Designing a minibinder for a bacterial MarR family regulator

The target was a bacterial DNA-binding transcriptional regulator of the MarR family: MNESHKGPIFTDIVLEVFKLGGLLVSEGDQMGAEFGITSARWKILGALALSDEPQTVPQIARSMGLTRQAVQRLVDAMHDDALLLFSENPGHKRAKWINLSERGKTVFSKLSEKQSGWAAQCSEGISATELETALSVLKRIARAIDH

The starting design was: GLTPAEKKRYLLIAEAAIYHNHELAALALADKMEDGSKEERAEIWKQFDELRATTKKLVAEAREKYA

In silico complex, binder last:
Amino acid sequence: MNESHKGPIFTDIVLEVFKLGGLLVSEGDQMGAEFGITSARWKILGALALSDEPQTVPQIARSMGLTRQAVQRLVDAMHDDALLLFSENPGHKRAKWINLSERGKTVFSKLSEKQSGWAAQCSEGISATELETALSVLKRIARAIDH
Amino acid sequence: GLTPAEKKRYLLIAEAAIYHNHELAALALADKMEDGSKEERAEIWKQFDELRATTKKLVAEAREKYA
């Protein structure tokens, strides 16, 4: 009896996740527009800024769930826009180390301030307990799917 | 006639599809941006605005259809 009700609820959560994904990309692109930063570029800035170690294209691709080809194009364009720096990787001749430039760090800092205000607005009227529960459930679902 | 429960479900399916298609289109525009000049990038930012407007319109139509 209880098990038959969980299936449709789980399916609705999956549909909400797809809906939310598109909403988040739309919001991120709008927030980043004044800095010339798409949601895709923002994800790369975040991956580099939140790591204390330099990253390679394959490592970024793995953490973002994107192809290496897609990440390579983004990283090259961001380097051309002075957002990233490349350095030689002594452990792997073809995979350069990638770091944020000073401009990249500044842009990420400004985006983080804008995101913080946006997050406060989006969470208005939602309790901390509700947010923690949602996070826990989404993490558990992800673990169940990711064998 | 659809029941209220069916209307809710069909609306959620439509919204999920519309927003997922928005994500795919936005990623394609971002990819195109990486190949563009500064002038081309300004025009692609306008296409992001148009995409958001189109998505809002499709969602509004779906919400009206299943109201």

All structures and binding outcomes here were predicted by computer, and none was measured.

1. Ala16Pro, in the binder's first helix, underperformed the starting design in silico. Alanine had rested against target Leu15, whereas the proline candidate could not be placed with confidence. Proline lacks the backbone hydrogen that a helix needs, so it probably distorted this stretch.

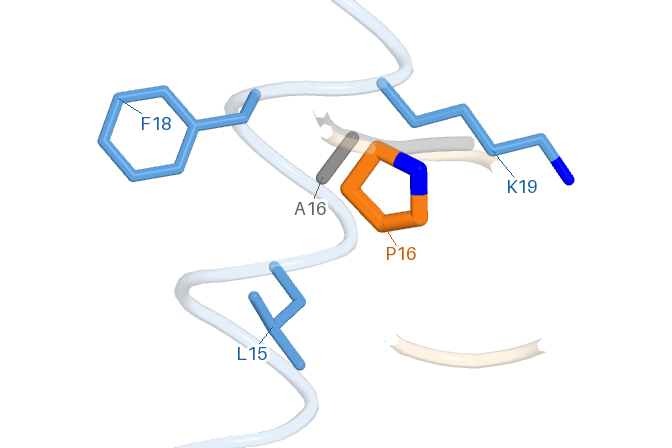
Ala16Pro near target Leu15, Phe18 and Lys19, with the old side chain gray, the new one orange and target residues blue. Dashes in these pictures mark polar contacts in a single prediction; the text counts only contacts that most of the models share.

2. Arg52His, in the second helix, was expected to hurt binding. Arginine had reached target Ser26 and Gln30; with histidine, the binding arrangement became uncertain. The shorter ring may not have spanned the gap.

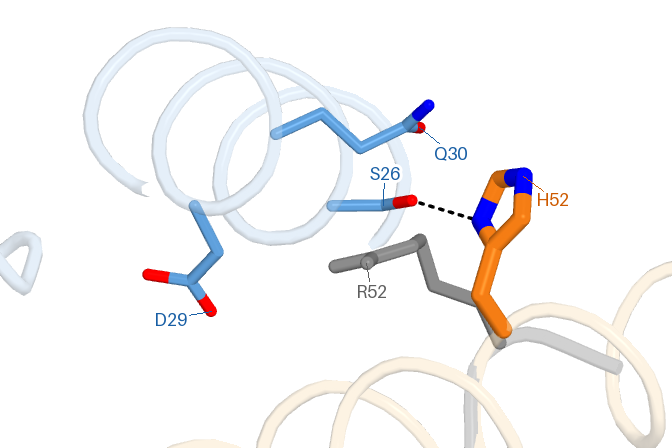
Arg52His beside target Ser26, Asp29 and Gln30.

3. The second-helix replacement Trp45Ser also underperformed in silico. Tryptophan had covered target Ala33 and the loop of Gly36, Ile37 and Thr38. No reliable complex emerged with serine, which presumably left that broad surface exposed.

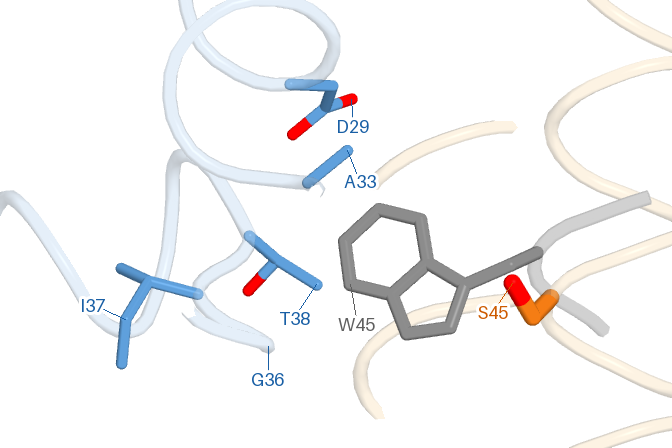
Trp45Ser with target Asp29, Ala33, Gly36, Ile37 and Thr38.

4. Arg52Lys was expected to hurt. Lysine kept the positive charge, yet gave no dependable model of contact with target Ser26 and Gln30. Taken with histidine, this suggested that arginine's reach and flat, hydrogen-bonding tip mattered beyond charge alone.

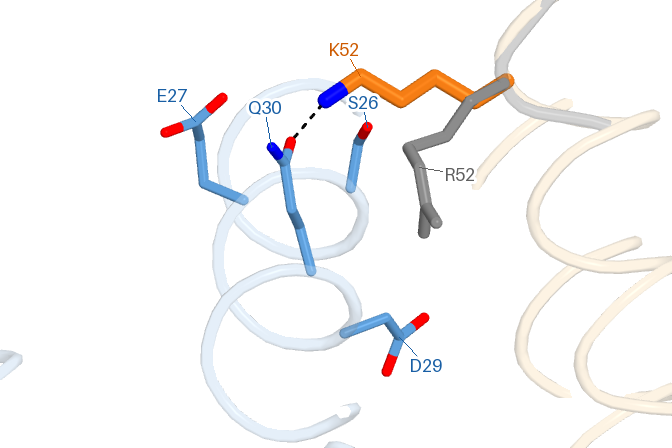
Arg52Lys near target Ser26, Glu27, Asp29 and Gln30.

5. Together, Leu12Ala, His20Asn and Glu34Ala underperformed in silico. In the first helix, Leu12 had lain against target Asp12, Leu15 and Glu16, and His20 against Phe18. Glu34 had formed a salt bridge with target Arg41 and touched Leu74 and Ala77. All three side chains shrank and the docking became doubtful, but no single replacement could be blamed.

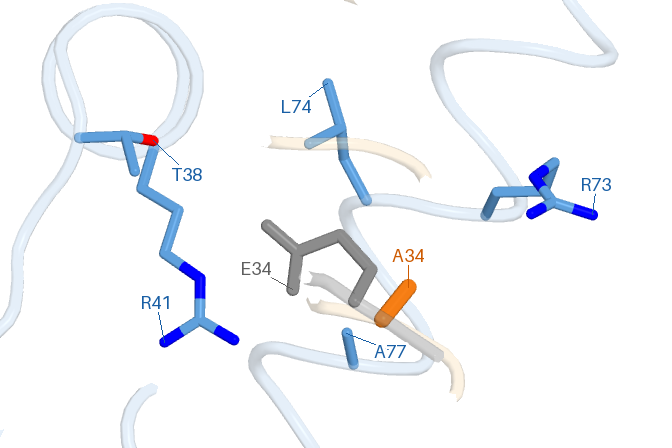
Glu34Ala among target Thr38, Arg41, Arg73, Leu74 and Ala77.

6. A candidate combining Glu15Asp, Arg52Ala and Arg63Met was expected to hurt badly, and its position on the target was unresolved. Binder Glu15 had paired with target Lys19, Arg52 had met Ser26 and Gln30, and Arg63 had sat near the like-charged Lys19. Any relief from removing that repulsion was apparently outweighed, perhaps by shortening the other two side chains.

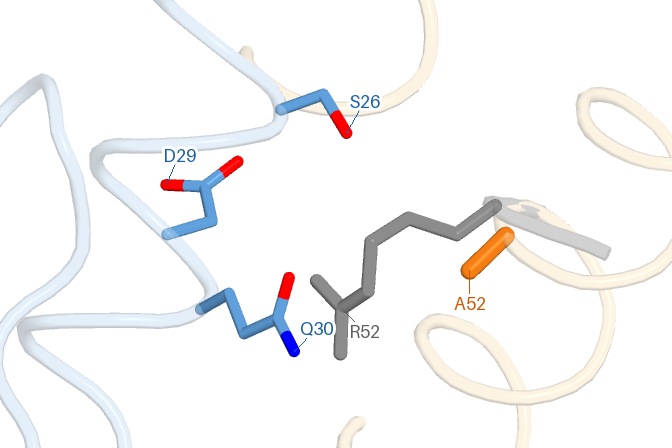
Arg52Ala, laid onto the earlier design's pose, with target Ser26, Asp29 and Gln30.

7. Ala30Glu, in the first helix, outperformed the starting design in silico. Alanine had touched only target Thr38. Glutamate hydrogen-bonded to that loop residue and extended to Ala40 and Leu74, while binder Met33 also came against Thr38. A longer side chain with a hydrogen-bond acceptor seemed to fill unused room. This candidate became the working design.

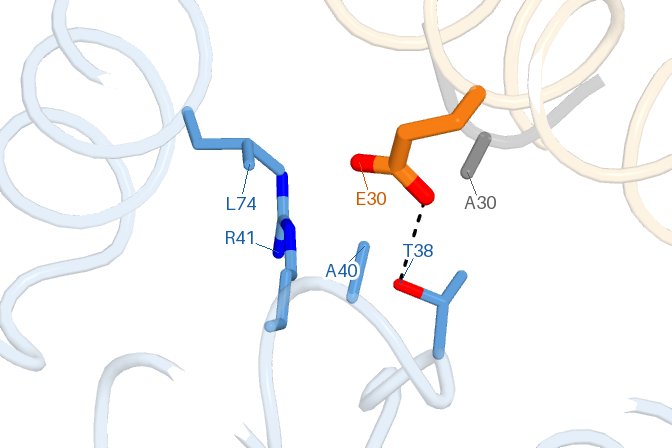
Ala30Glu with target Thr38, Ala40, Arg41 and Leu74.

8. Glu15Lys underperformed the working design by a wide margin in silico, yielding no trustworthy complex. Glutamate had lain along target Lys19 and formed a salt bridge with it. Reversing the charge probably turned that attraction into repulsion.

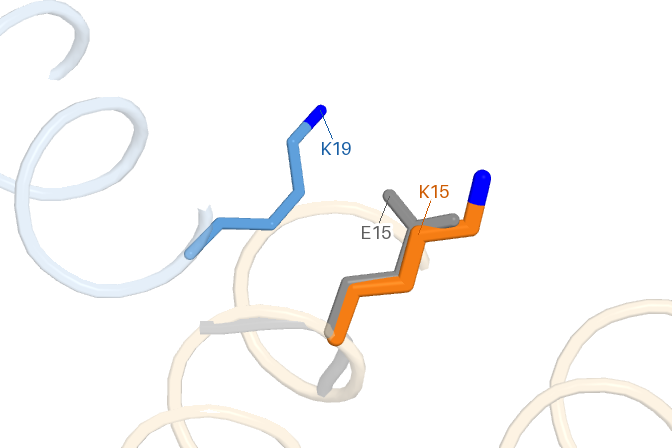
Glu15Lys beside target Lys19.

9. Leu12Lys, Glu23Arg and Asp31Tyr together were expected to make little difference. Lys12 kept leucine's contact with target Asp12 but gave up Leu15 and Glu16. Arg23 still touched target Val25 and added Gly21, and Tyr31, like the aspartate, hydrogen-bonded to target Arg73. Meanwhile, binder Glu30 traded its Thr38 hydrogen bond for one to the Ala40 backbone, lost its packing with Ala40 and Leu74, and approached the like-charged Asp29. Gains and losses may have cancelled, and the working design stayed.

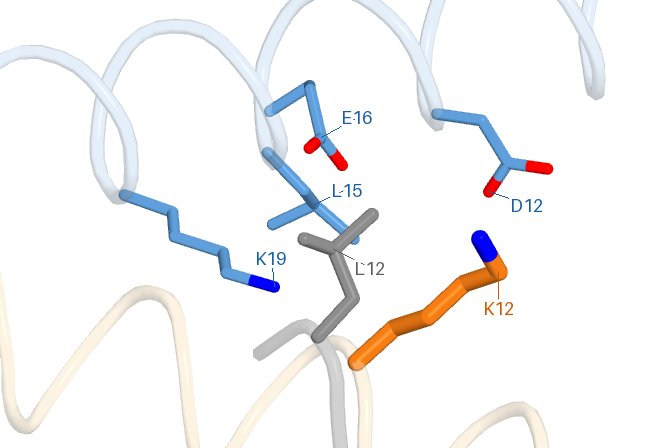
Leu12Lys near target Asp12, Leu15, Glu16 and Lys19.

10. Glu30Lys was expected to hurt severely. Glutamate's hydrogen bond to target Thr38 and contacts with Ala40 and Leu74 gave way to an uncertain model. Lysine cannot accept that bond and would bring positive charge near target Arg41, which might explain why it fared so much worse than glutamate.

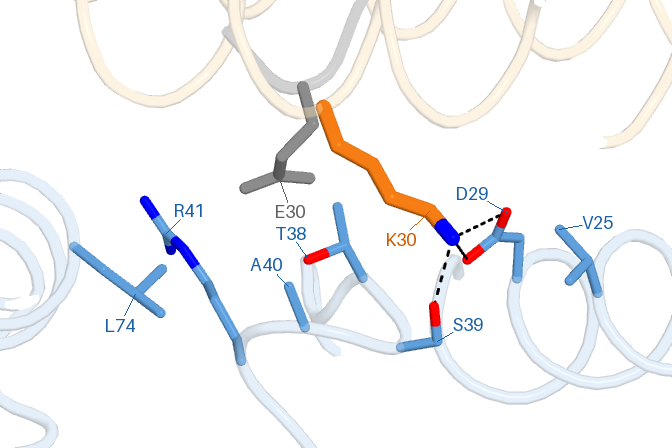
Glu30Lys among target Val25, Asp29, Thr38, Ser39, Ala40, Arg41 and Leu74.

11. With Glu34Asn, the candidate outperformed the working design in silico and took its place. Asparagine kept the contacts with target Arg73, Leu74 and Ala77 but lost the salt bridge to Arg41, and binder Asp31 lost a backbone hydrogen bond with Arg73. These losses did not explain the gain. Possibly a neutral residue was easier to bury beside Leu74.

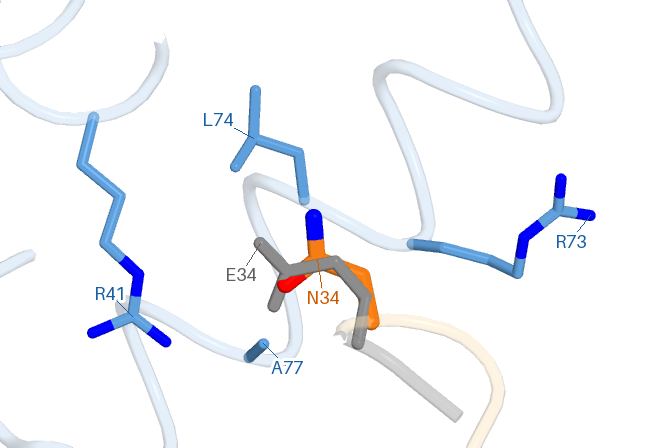
Glu34Asn with target Arg41, Arg73, Leu74 and Ala77.

12. Ile13Val, Asn34Leu and Ala42Pro were jointly expected to help. Binder position 13 only grazed target Leu15 before and after, and position 42, in the second helix, had no lasting contact either way. Leu34 stayed against target Arg73 and Leu74 but left Ala77. Binder Glu30 lost contact with Ala40 and gained a salt bridge to target Arg41, while binder Lys38 gained one to Asp81. The new charge pairs and nonpolar packing plausibly contributed, though no replacement was isolated. All three entered the working design.

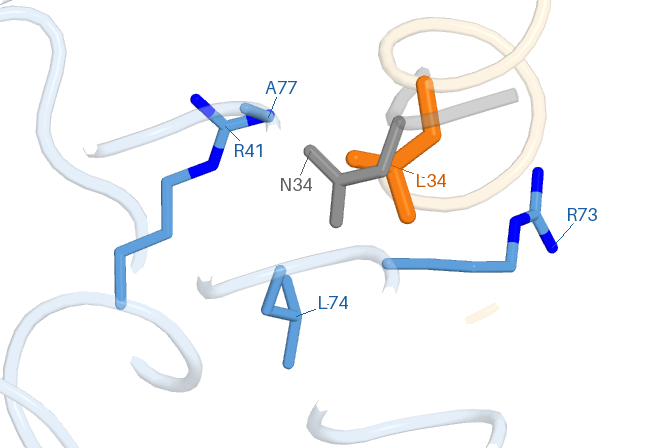
Asn34Leu with target Arg41, Arg73, Leu74 and Ala77.

13. The combination of Ala16Glu, Asp35Lys and Arg41Gly underperformed heavily in silico, with no credible docking. Binder Ala16 had touched target Leu15, Asp35 had paired with Arg73, and the binder's Arg41 with Asp81. Placing charge against a leucine, reversing a charge pair and deleting another could each have contributed.

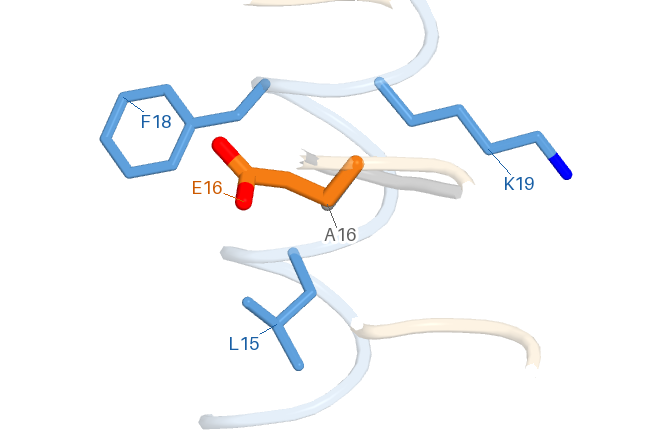
Ala16Glu near target Leu15, Phe18 and Lys19.

14. Arg41Glu, in the binder's second helix, was expected to hurt. Arginine had formed a salt bridge with target Asp81 despite lying near the target's own Arg41. Glutamate made no persistent contact with either, suggesting that the bridge was worth more than the repulsion cost.

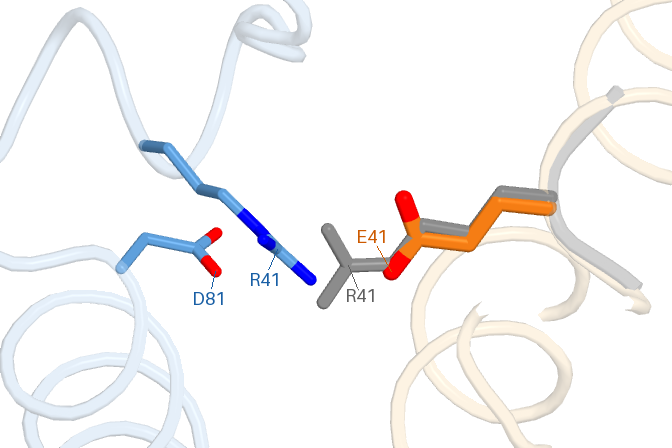
Binder Arg41Glu with target Arg41 and Asp81.

15. Leu34Gln, Trp45Glu and Phe48Arg left the candidate underperforming greatly in silico, without a convincing complex. Leu34 had met target Arg73 and Leu74, Trp45 had covered Ala33 and the adjoining loop, and Phe48 had leaned on Asp29 and Thr38. Making all three polar probably stripped away nonpolar packing, although their separate effects were unknown.

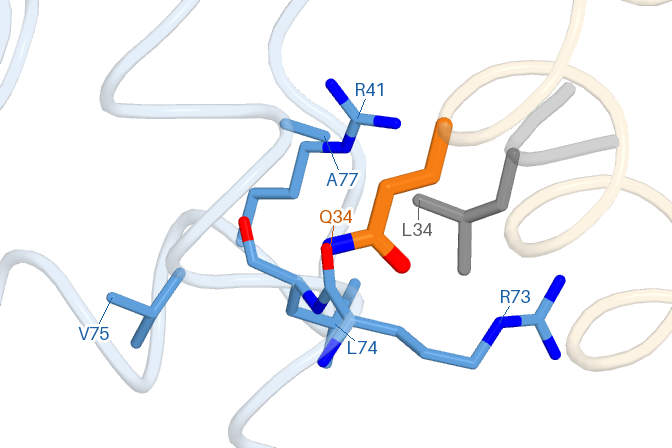
Leu34Gln, laid onto the earlier design's pose, with target Arg41, Arg73, Leu74, Val75 and Ala77.

16. His22Phe, in the first helix, was expected to hurt. Histidine had touched target Ser26; phenylalanine kept that contact and added Val25. The extra contact did not account for the decline, though a polar ring may have suited the serine better.

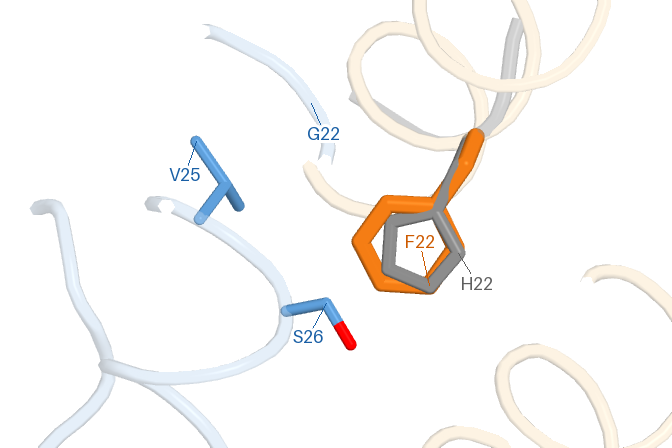
His22Phe beside target Gly22, Val25 and Ser26.

17. The binder replacement Arg41Leu underperformed in silico. Leucine had no stable contact with the target, and the salt bridges to target Asp81 from both binder Arg41 and Lys38 disappeared. As with glutamate, removing the repulsion from target Arg41 apparently did not repay the lost charge pairing.

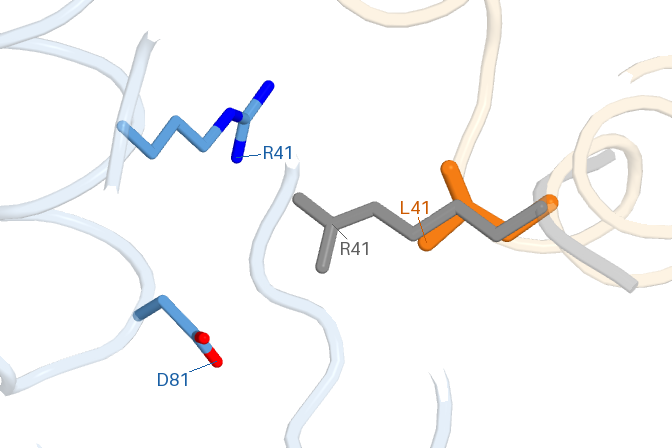
Binder Arg41Leu with target Arg41 and Asp81.

The best design overall was candidate 12, carrying Ile13Val, Ala30Glu, Glu34Leu and Ala42Pro. It far outperformed the start in silico, with a confidently modelled interface: GLTPAEKKRYLLVAEAAIYHNHELAALALEDKMLDGSKEERPEIWKQFDELRATTKKLVAEAREKYA

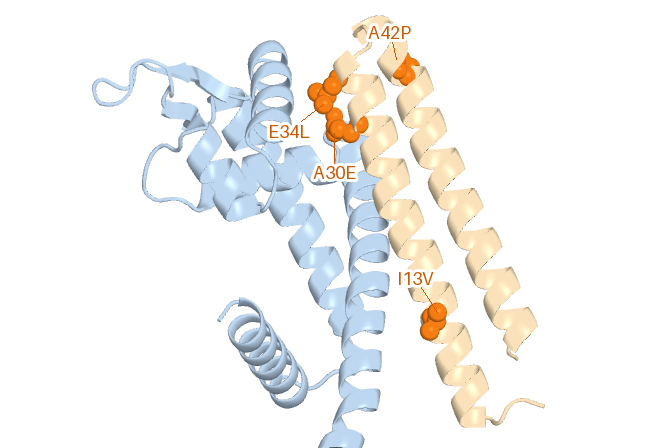
The final complex, with the target pale blue, the binder pale orange and side chains that differ from the start as orange spheres.

For this target, the predictions favored nonpolar packing supported by matched charges. On the binder's first helix, they favored glutamate at 15 for target Lys19, glutamate at 30 for Thr38 and Arg41, alanine over proline at 16, and histidine over phenylalanine at 22. Position 34, beside target Leu74, did well with asparagine and, alongside other replacements, leucine. On the second helix, they favored tryptophan at 45 over the target's loop, and arginines at 41 for Asp81 and 52 for Gln30.

Other final contacts were not tested singly, including binder Arg9 with target Asp12, Tyr19 with Leu23, Asp31 and Asp35 with Arg73, Lys38 with Asp81, and Phe48 with Thr38. The changes to avoid, by these predictions, were lysine at binder positions 15 or 30, proline at 16, a small polar residue at 45, and the loss of arginine at 41 or 52.